The target was the hydrogenase assembly protein HypC.

Target sequence: MCLAVPGKIISLKNSNAEVDFSGVRRAVSLDLVPDAKKNDYVLVHAGFAIQVLDPKEAEETLKLFKEIYATTGGDAYSGELGHNNP

Starting antibody Fv, numbered sequentially along each chain: VH: QVQLVQSGAEVKKPGSSVKVSCKASGGTSSRYAVSWVRQAPGQGLEWMGGIIPIFGLPNYAQKFQGRVTITADESTSTAYMELSSLRSEDTAVYYCARPLAPGDSDDNYRSAAFAIWGQGTTVTVSS VL: QSALTQPASVSASPGQSITISCTGTSSKVVRFDHVSWYQQHPGKAPKLLIFDVSNRASGVSHRFSGSKSGNTASLTISGLQAEDEADYYCSSTAYGRRYVFGTGTKVTVL

Predicted structure:
């Protein structure tokens, strides 16, 4: 099981972002990636963005996770996406 | 207010390993990444890698992949950098540094820039 | 080899202004909205001067200013003083939580 899920930053204010995970939107903390900005692709772990992805590679990764998400109904990744924003 | 205090100077033989510590004090947050930057005599600054301490998530510069291990002990607010298979070219000052966070500046900004630096640890590799 | 190139040295007389360039050599690696600048005197740790292109760090003289245009960031030191004689580095983030330092510039006050 993957410990981090890719998503796209749709909006942000200070250290808080709305991230789109292939149609599912969740609040995500940007505390760990201070250089993240709107339209960046990020990996998310335990409600925190942990890495800014190269956009070229990120779109292929999102396609893979979209297919995984569709087959699992999203349950496999619920804890990673927005569970804890300390 | 926040300080990064590093372990003392080391003299090492080629082929051995060195482990440098970086302890945060004065109101430390375990959320922020800690990076390691080295500087050989007469040379520029070179980023080696970093870690997100709360998750134990290291990342490494390609040049050091396979020789460097970066770890953190959240309970002591200490990060570690271990460099193995030492060569004379690894003689350098090794710094830890962390990014600018709200409360680190009067303007309450956050940034990926390295606002706080340890004092440096000199590692000498000689045969 | 470094993705950020700086001139090796710059010199000027006291009271003059200098500008240090920092140019990206690979656009896919370096994120120029987050360029930072550091001053380093011999035997000392680097000191943050400028972050996010143009924001001065706390306690840094207004004689230091930063800007960018395209793939080039610039640090300007106005009213040059003897204490400004030091090495200067730019730095920026890259994808994957990575950092790159520029090649460094030695500033000499004549």
């Amino acid at each position: 099981m993957c410990l981090a899920v890719p998503g796209k930053i749709i909006s942000l204010k200070n250290s808080n972002a709305e991230v789109d995970f292939s149609g599912v939107r969740r609040a995500v903390s940007l505390d760990l990636v201070p250089d993240a900005k709107k339209n960046d692709y990020v990996l998310v772990h335990a409600g925190f963005a942990i890495q800014v992805l190269d956009p070229k590679e990120a779109e292929e990764t999102l396609k893979l996770f979209k297919e995984i998400y569709a087959t699992t109904g999203g349950d496999a990744y619920s804890g990673e996406l927005g569970h804890n924003n300390p | 207010q926040v300080q990064l205090v590093q372990s003392g100077a080391e003299v090492k033989k080629p082929g051995s390993s060195v482990k440098v510590s970086c302890k945060a004090s004065g109101g430390t947050s375990s959320r922020y990444a800690v990076s390691w930057v080295r500087q050989a005599p007469g040379q520029g600054l070179e980023w080696m890698g970093g870690i997100i301490p709360i998750f134990g998530l290291p990342n490494y510069a390609q040049k050091f992949q396979g020789r460097v291990t970066i770890t953190a002990d959240e309970s002591t607010s200490t990060a570690y950098m271990e460099l193995s298979s030492l060569r004379s070219e690894d003689t350098a000052v090794y710094y830890c540094a962390r990014p600018l966070a709200p409360g680190d500046s009067d303007d309450n900004y956050r940034s990926a820039a390295f606002a706080i630096w340890g004092q440096g640890t000199t590692v000498t590799v000689s045969s | 080899q470094s993705a950020l190139t700086q001139p090796a040295s710059v010199s000027a007389s006291p009271g003059q202004s200098i500008t240090i360039s920092c140019t990206g050599t690979s656009s896919k690696v370096v994120r120029f909205d987050h360029v930072s600048w550091y001053q380093q005197h011999p035997g000392k740790a680097p000191k943050l001067l400028i972050f996010d292109v143009s924001n001065r760090a706390s306690g840094v003289s207004h004689r230091f200013s930063g800007s960018k245009s395209g793939n080039t960031a610039s640090l300007t030191i106005s009213g040059l003083q003897a204490e400004d004689e030091a090495d200067y580095y730019c730095s920026s983030t890259a994808y994957g939580r990575r950092y790159v330092f520029g090649t460094g510039t030695k500033v000499t006050v004549l």

All structures and binding effects described here were predicted by computation, and none was measured.

The first mutant was heavy Arg31Lys + light Thr93Ser. Heavy Arg31, in CDR-H1, grazed target Leu32 and Phe48, while light Thr93, in CDR-L3, lay against target Asp35 and hydrogen-bonded to it. Our model suggested that the pair did not appreciably affect recognition of the target, so the starting design remained the baseline. The lysine brushed only Leu32, and the serine kept the hydrogen bond without the packing. The hydroxyl shared by serine and threonine probably mattered more than threonine's methyl group.

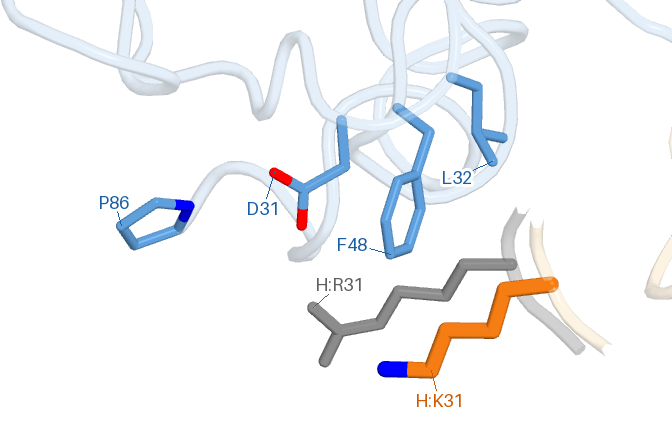
Heavy Arg31Lys near target Asp31, Leu32 and Phe48, with the old side chain in gray, the new one in orange and target residues in blue. Throughout, dashed lines are the polar contacts of just the one model drawn; the description keeps to bonds found in a majority of the models.

Heavy Arg110Tyr + light Thr93His changed both CDR3 loops. Heavy Arg110 had hydrogen-bonded to the backbone of target Asn14 and Pro34 and rested on Ser15 and Pro34, next to the Asp35 held by light Thr93. Introducing the pair gave a steep decline in predicted binding. The mutant could not be placed reliably on the target. Rigid rings may have fitted these polar sites poorly, but the two effects could not be separated.

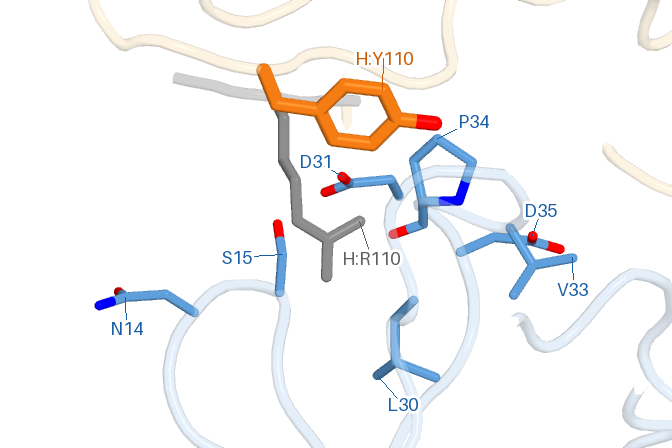
Heavy Arg110Tyr overlaid on the baseline pose, near target Asn14, Ser15, Pro34 and Asp35.

Light Thr93Lys replaced the hydroxyl partner of target Asp35 with a long, positively charged side chain. Binding was evaluated computationally, and the substitution hurt it severely. No dependable complex emerged. Although lysine can pair with aspartate, this site probably had room only for a short side chain, consistent with the tolerance of serine.

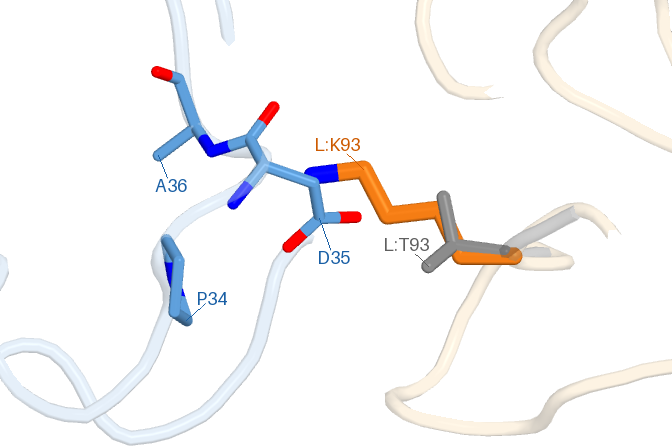
Light Thr93Lys overlaid on the baseline pose, beside target Pro34, Asp35 and Ala36.

In heavy Leu57Val + light Tyr95Trp, the original CDR-H2 leucine touched target Ile50. The CDR-L3 tyrosine lay along target Val52, Leu53, Asp54 and Pro55, where a strand leads into a helix. Our model suggested that the pair hindered recognition, and it left the binding geometry uncertain. Valine may have been too short or tryptophan too bulky, but neither was tested alone.

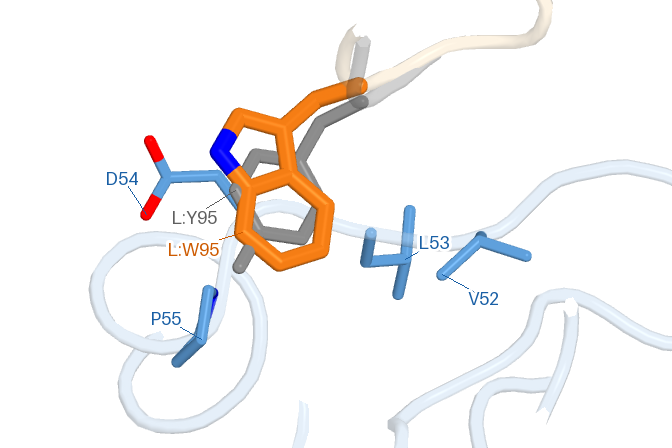
Light Tyr95Trp beside target Val52, Leu53, Asp54 and Pro55.

Light Asp33Tyr + light Tyr95Leu altered the same tyrosine along with a CDR-L1 aspartate that formed a salt bridge with target Lys37. The predicted result was a large decline in binding, with no trustworthy docked structure. The mutant gave up both a complementary charge and a flat aromatic surface, and either loss could have been responsible.

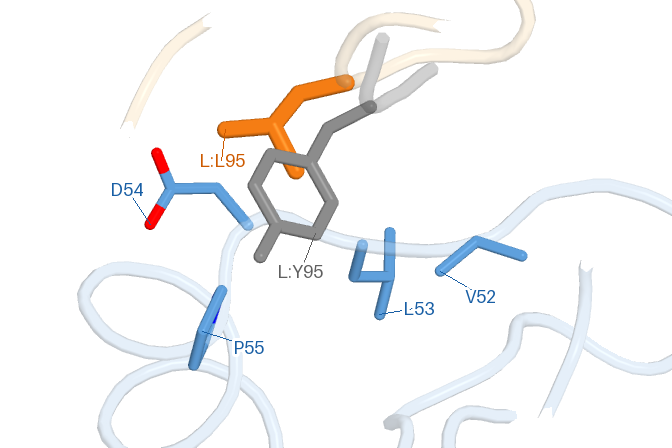
Light Tyr95Leu overlaid on the baseline pose, along target Val52 to Pro55.

Heavy Phe55Asp changed a CDR-H2 residue that nestled among target Leu32, His45, Ala46, Phe48 and Ile50. When binding was modelled, the substitution hurt it badly. The antibody no longer settled into a credible position. This patch of the target is largely hydrophobic, so aspartate likely forfeited the ring's packing while bringing a charge to a surface where it would be costly to shed water.

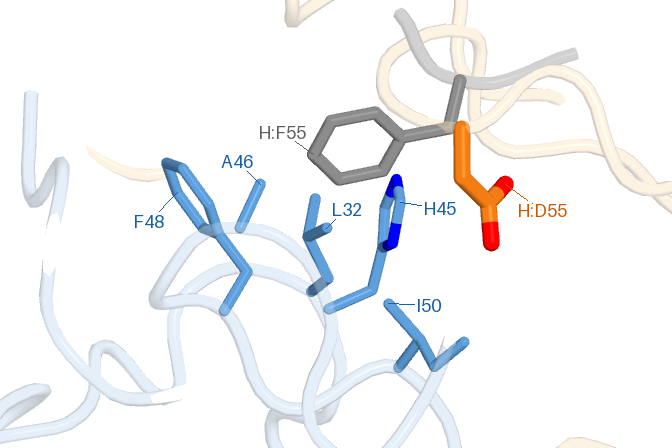
Heavy Phe55Asp overlaid on the baseline pose, among target Leu32, His45, Ala46, Phe48 and Ile50.

Next came light Arg31Ile + light Gly96Thr. Light Arg31, in CDR-L1, formed salt bridges with target Asp35 and Asp40 and hydrogen-bonded to the Asp35 backbone, though it also sat near the positive Lys37. Light Gly96, in CDR-L3, made a main-chain hydrogen bond with the backbone of target Val52. Our model suggested that the pair strongly hindered recognition, and the new contacts could not be established. Isoleucine cannot form salt bridges, and a branched threonine may have distorted the loop where it met the target strand. Their separate contributions were unknown.

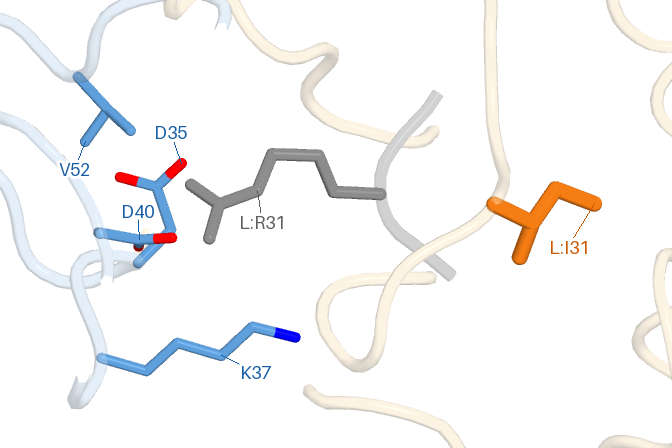
Light Arg31Ile overlaid on the baseline pose, near target Asp35, Lys37 and Asp40.

Heavy Arg31Lys was then tested alone, at the position that skimmed target Leu32 and Phe48. Introducing it gave essentially no shift in predicted binding, and it was not kept. Lysine again made only slight contact with Leu32, while heavy Arg110 picked up a hydrogen bond to the target Val33 backbone. In this baseline, heavy position 31 seemed peripheral enough to accept either basic residue.

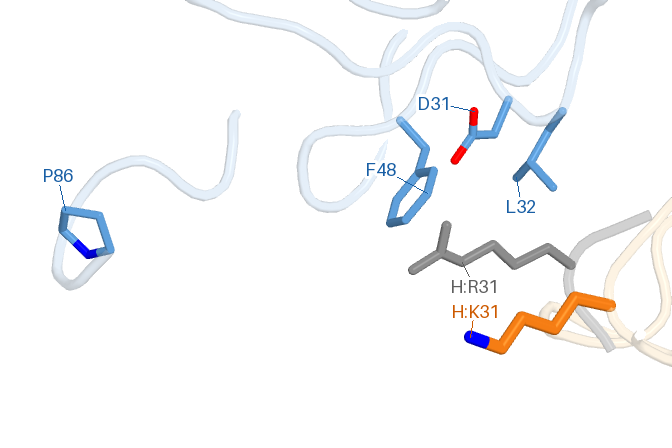
Heavy Arg31Lys as a single substitution, near target Asp31, Leu32 and Phe48.

Heavy Ile54Met changed the CDR-H2 neighbor of Phe55, an isoleucine with no consistent target contact. Binding was evaluated in the model, and the substitution helped, making this mutant the new baseline. Methionine packed against target Phe48, and light Arg31 was no longer close to the like charge of target Lys37. The longer, flexible side chain probably reached an aromatic surface that branched isoleucine could not, extending the hydrophobic contact around heavy Phe55.

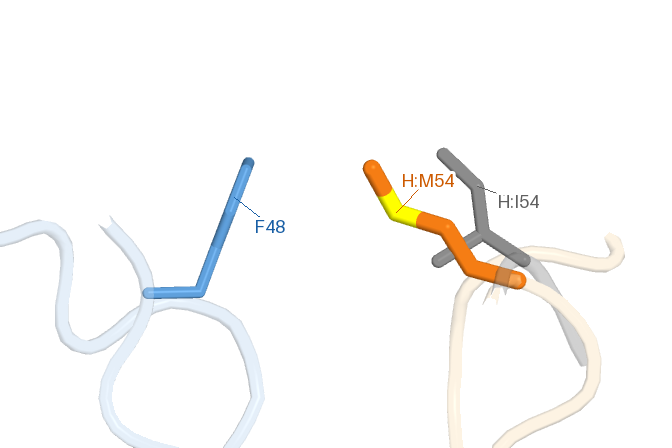
Heavy Ile54Met beside target Phe48.

Heavy Arg110Leu was made on the Met54 baseline, where the arginine lay against target Ser15 and Pro34. Our model suggested that it hindered recognition. Leucine kept both contacts, and light Arg97 traded packing on target Gln51 for packing on Val33. These contacts did not readily explain the decline. Arginine's charge, or its ability to donate hydrogen bonds to the target backbone as in the starting design, may have been what leucine lacked.

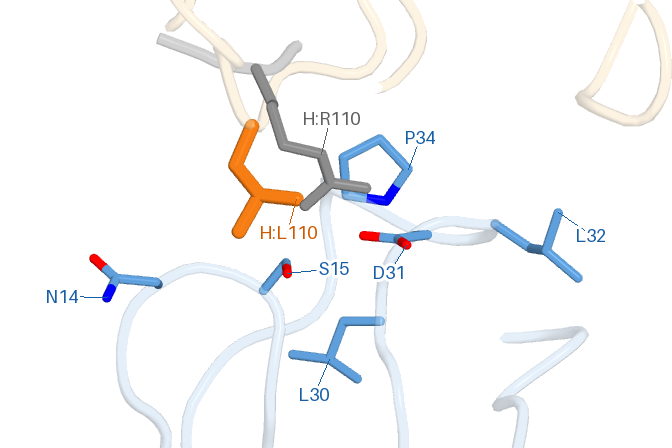
Heavy Arg110Leu near target Asn14, Ser15 and Pro34.

Heavy Tyr32Phe + heavy Arg110Thr combined another change at that arginine with removal of the hydroxyl from a CDR-H1 tyrosine touching target Asp31. Introducing them gave a decline in computed binding. Phenylalanine still touched Asp31, but threonine lost Ser15 and only just reached Pro34. Together with the leucine result, this pointed toward the loss of arginine, although a cost from Tyr32Phe could not be excluded.

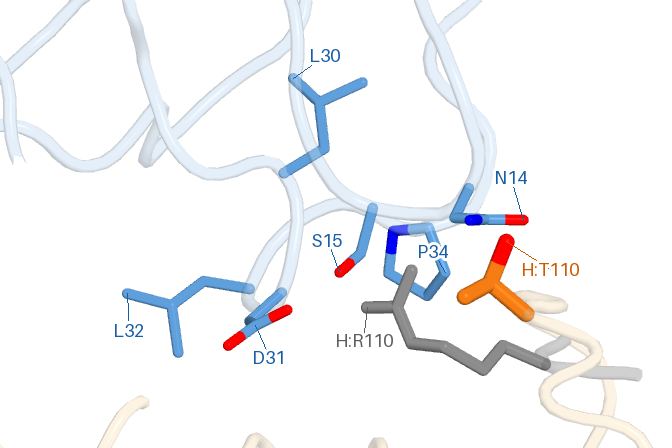
Heavy Arg110Thr near target Asn14, Ser15 and Pro34.

In heavy Ala112Ser + light Lys28Asp, the CDR-H3 alanine rested on target Asp35, and the CDR-L1 lysine had no persistent partner. Modelling indicated that the pair neither helped nor hurt binding to any clear degree, so the baseline was unchanged. Serine kept the packing and hydrogen-bonded to both the side chain and backbone of Asp35, while light Thr93 lost its packing there. Light Asp28 stayed out of contact. New hydrogen bonds to an already well-partnered aspartate may have done little more than repay the cost of displacing water.

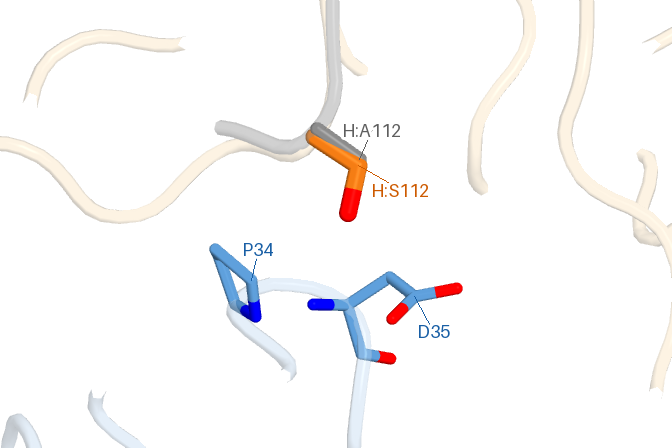
Heavy Ala112Ser beside target Pro34 and Asp35.

Light Tyr95Asn changed only the tyrosine covering target Val52 to Pro55. Our model suggested that it greatly hindered recognition, and no reliable binding arrangement was found. A small amide probably could not replace the broad face of the ring. This mutant isolated the position's importance and made it plausible that the earlier tryptophan and leucine substitutions had also been costly.

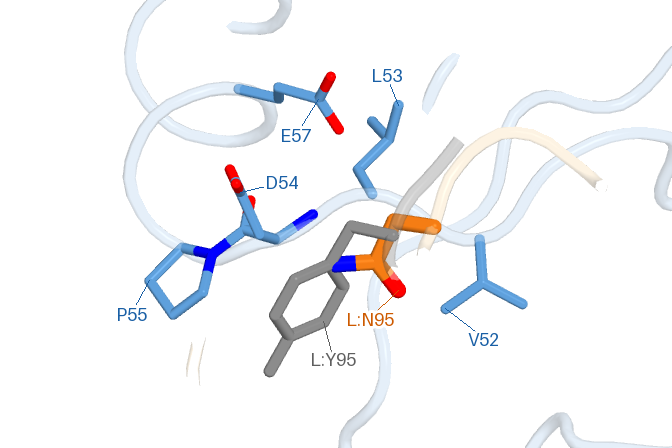
Light Tyr95Asn beside target Val52, Leu53, Asp54 and Pro55.

Heavy Ala33Val + heavy Leu100Arg altered residues in CDR-H1 and CDR-H3, neither of which steadily touched the target. Introducing them gave an improvement in predicted binding, and both joined Met54 in the baseline. Valine made glancing contact with target Leu32, while the arginine found no lasting partner. Nearby, heavy Met54 gained packing on Leu32 and heavy Leu57 on target Cys2. The loops may have settled more closely over the hydrophobic patch, but neither substitution could be credited individually.

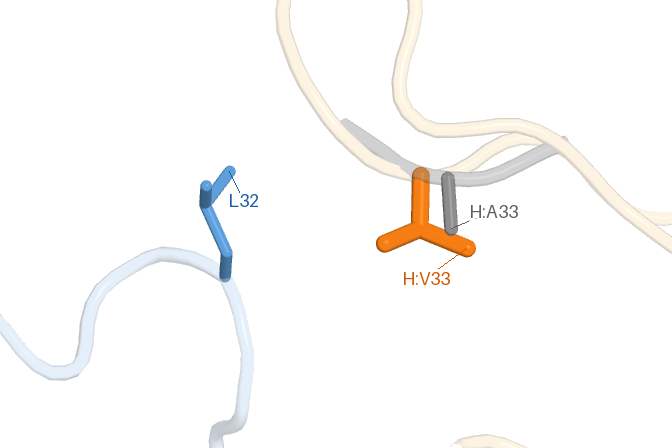
Heavy Ala33Val beside target Leu32.

Heavy Val34Ile enlarged a CDR-H1 residue that made no regular contact with the target. Binding was evaluated computationally, and the substitution helped, so it was carried forward. Isoleucine did not touch the target either. However, heavy Arg31 now packed against target Asp31 and formed a salt bridge with it, while heavy Met54 lost contact with target Leu32 and light Arg97 lost its packing on target Ile50. The effect was presumably indirect, with the extra bulk adjusting how CDR-H1 presented its arginine.

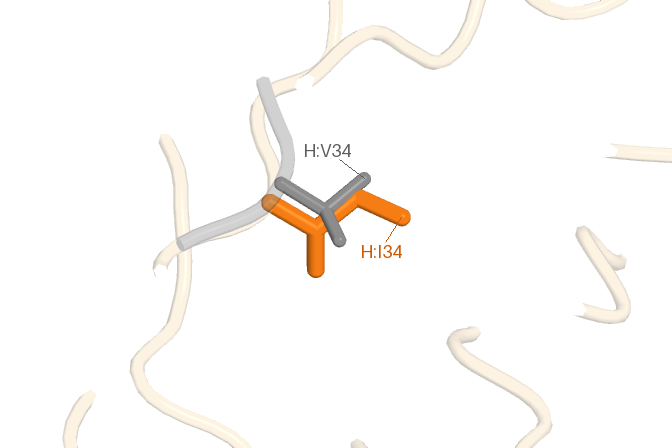
Heavy Val34Ile, with no target residue close enough to be drawn.

Light Ala94Leu fell between Thr93 and Tyr95 in CDR-L3, at an alanine with no stable target contact. Our model suggested that it had little effect on recognition, and it was not adopted. Leucine also stayed clear of the target, so its added surface apparently had nothing to engage. Light Lys28 no longer sat near the like charge of target Lys56, without evident benefit.

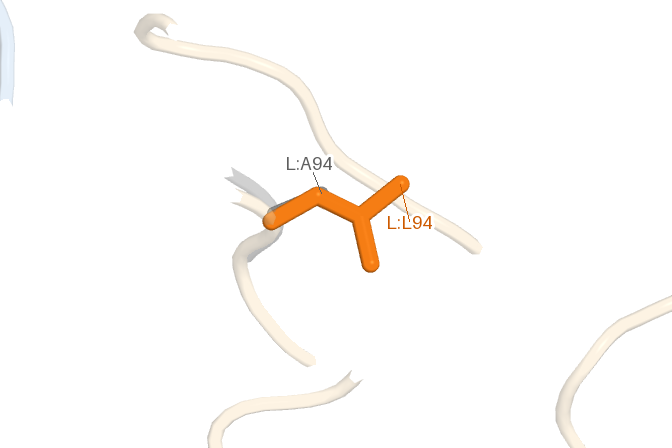
Light Ala94Leu, with no target residue within drawing range.

Light Arg31Pro replaced the arginine that bridged target Asp35 and Asp40 and hydrogen-bonded to the Asp35 backbone. Introducing it gave a decline in predicted binding. Proline kept none of these interactions. Heavy Arg31 also lost its salt bridge and packing with target Asp31 and its contact with Phe48, while heavy Tyr32 gained contact with Asp31. Losing the positive charge was a likely cause, in keeping with the isoleucine-containing mutant, though proline may also have reshaped the loop.

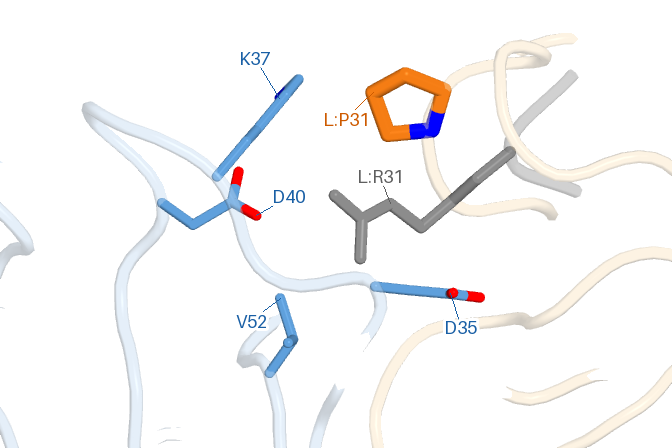
Light Arg31Pro near target Asp35, Lys37 and Asp40.

The best design overall carried heavy Ala33Val + Val34Ile + Ile54Met + Leu100Arg and an unchanged light chain. It was predicted to bind far better than the starting design, with moderate confidence in the modelled interface.

Final sequence: VH: QVQLVQSGAEVKKPGSSVKVSCKASGGTSSRYVISWVRQAPGQGLEWMGGIIPMFGLPNYAQKFQGRVTITADESTSTAYMELSSLRSEDTAVYYCARPRAPGDSDDNYRSAAFAIWGQGTTVTVSS VL: QSALTQPASVSASPGQSITISCTGTSSKVVRFDHVSWYQQHPGKAPKLLIFDVSNRASGVSHRFSGSKSGNTASLTISGLQAEDEADYYCSSTAYGRRYVFGTGTKVTVL

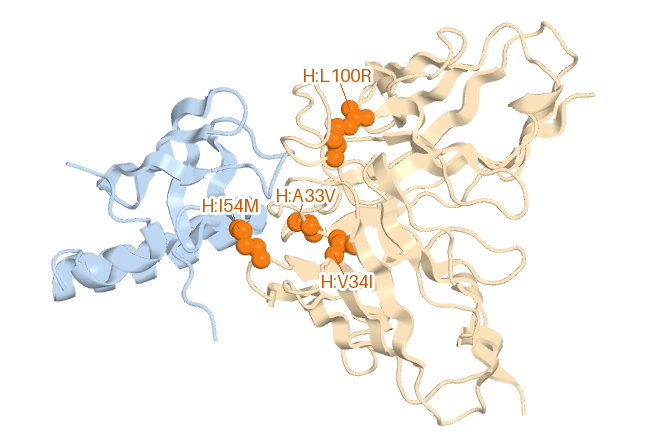
The final complex, with the target in pale blue, the antibody in pale orange and side chains that differ from the start as orange spheres.

For HypC, the predictions favored hydrophobic coverage of target Leu32, Phe48 and Ile50, centered on an aromatic heavy Phe55 and flanked by heavy Ile52 and a long, flexible Met54. Along target Val52 to Pro55, they favored tyrosine at light 95. Beside it, light Gly96 and Arg97 hydrogen-bonded to the target backbone, though neither was tested alone.

At target Asp35 and Asp40, the predictions favored arginine at light 31, with a small hydroxyl-bearing residue, threonine or serine, at light 93 facing Asp35. Arginine was also preferred at heavy 110, against the target loops bearing Asn14 and Pro34. Heavy Arg31 added a salt bridge to target Asp31 once Ile34 was in place.

The predictions argued against a negative charge in the hydrophobic patch, a long side chain at light 93, and removal of light Tyr95, light Arg31 or heavy Arg110. Extra hydrogen bonds to target Asp35 brought no clear gain in the one mutant that added them. The predicted improvements came from heavy-chain positions that initially made no steady contact, changed while the established anchors were left intact.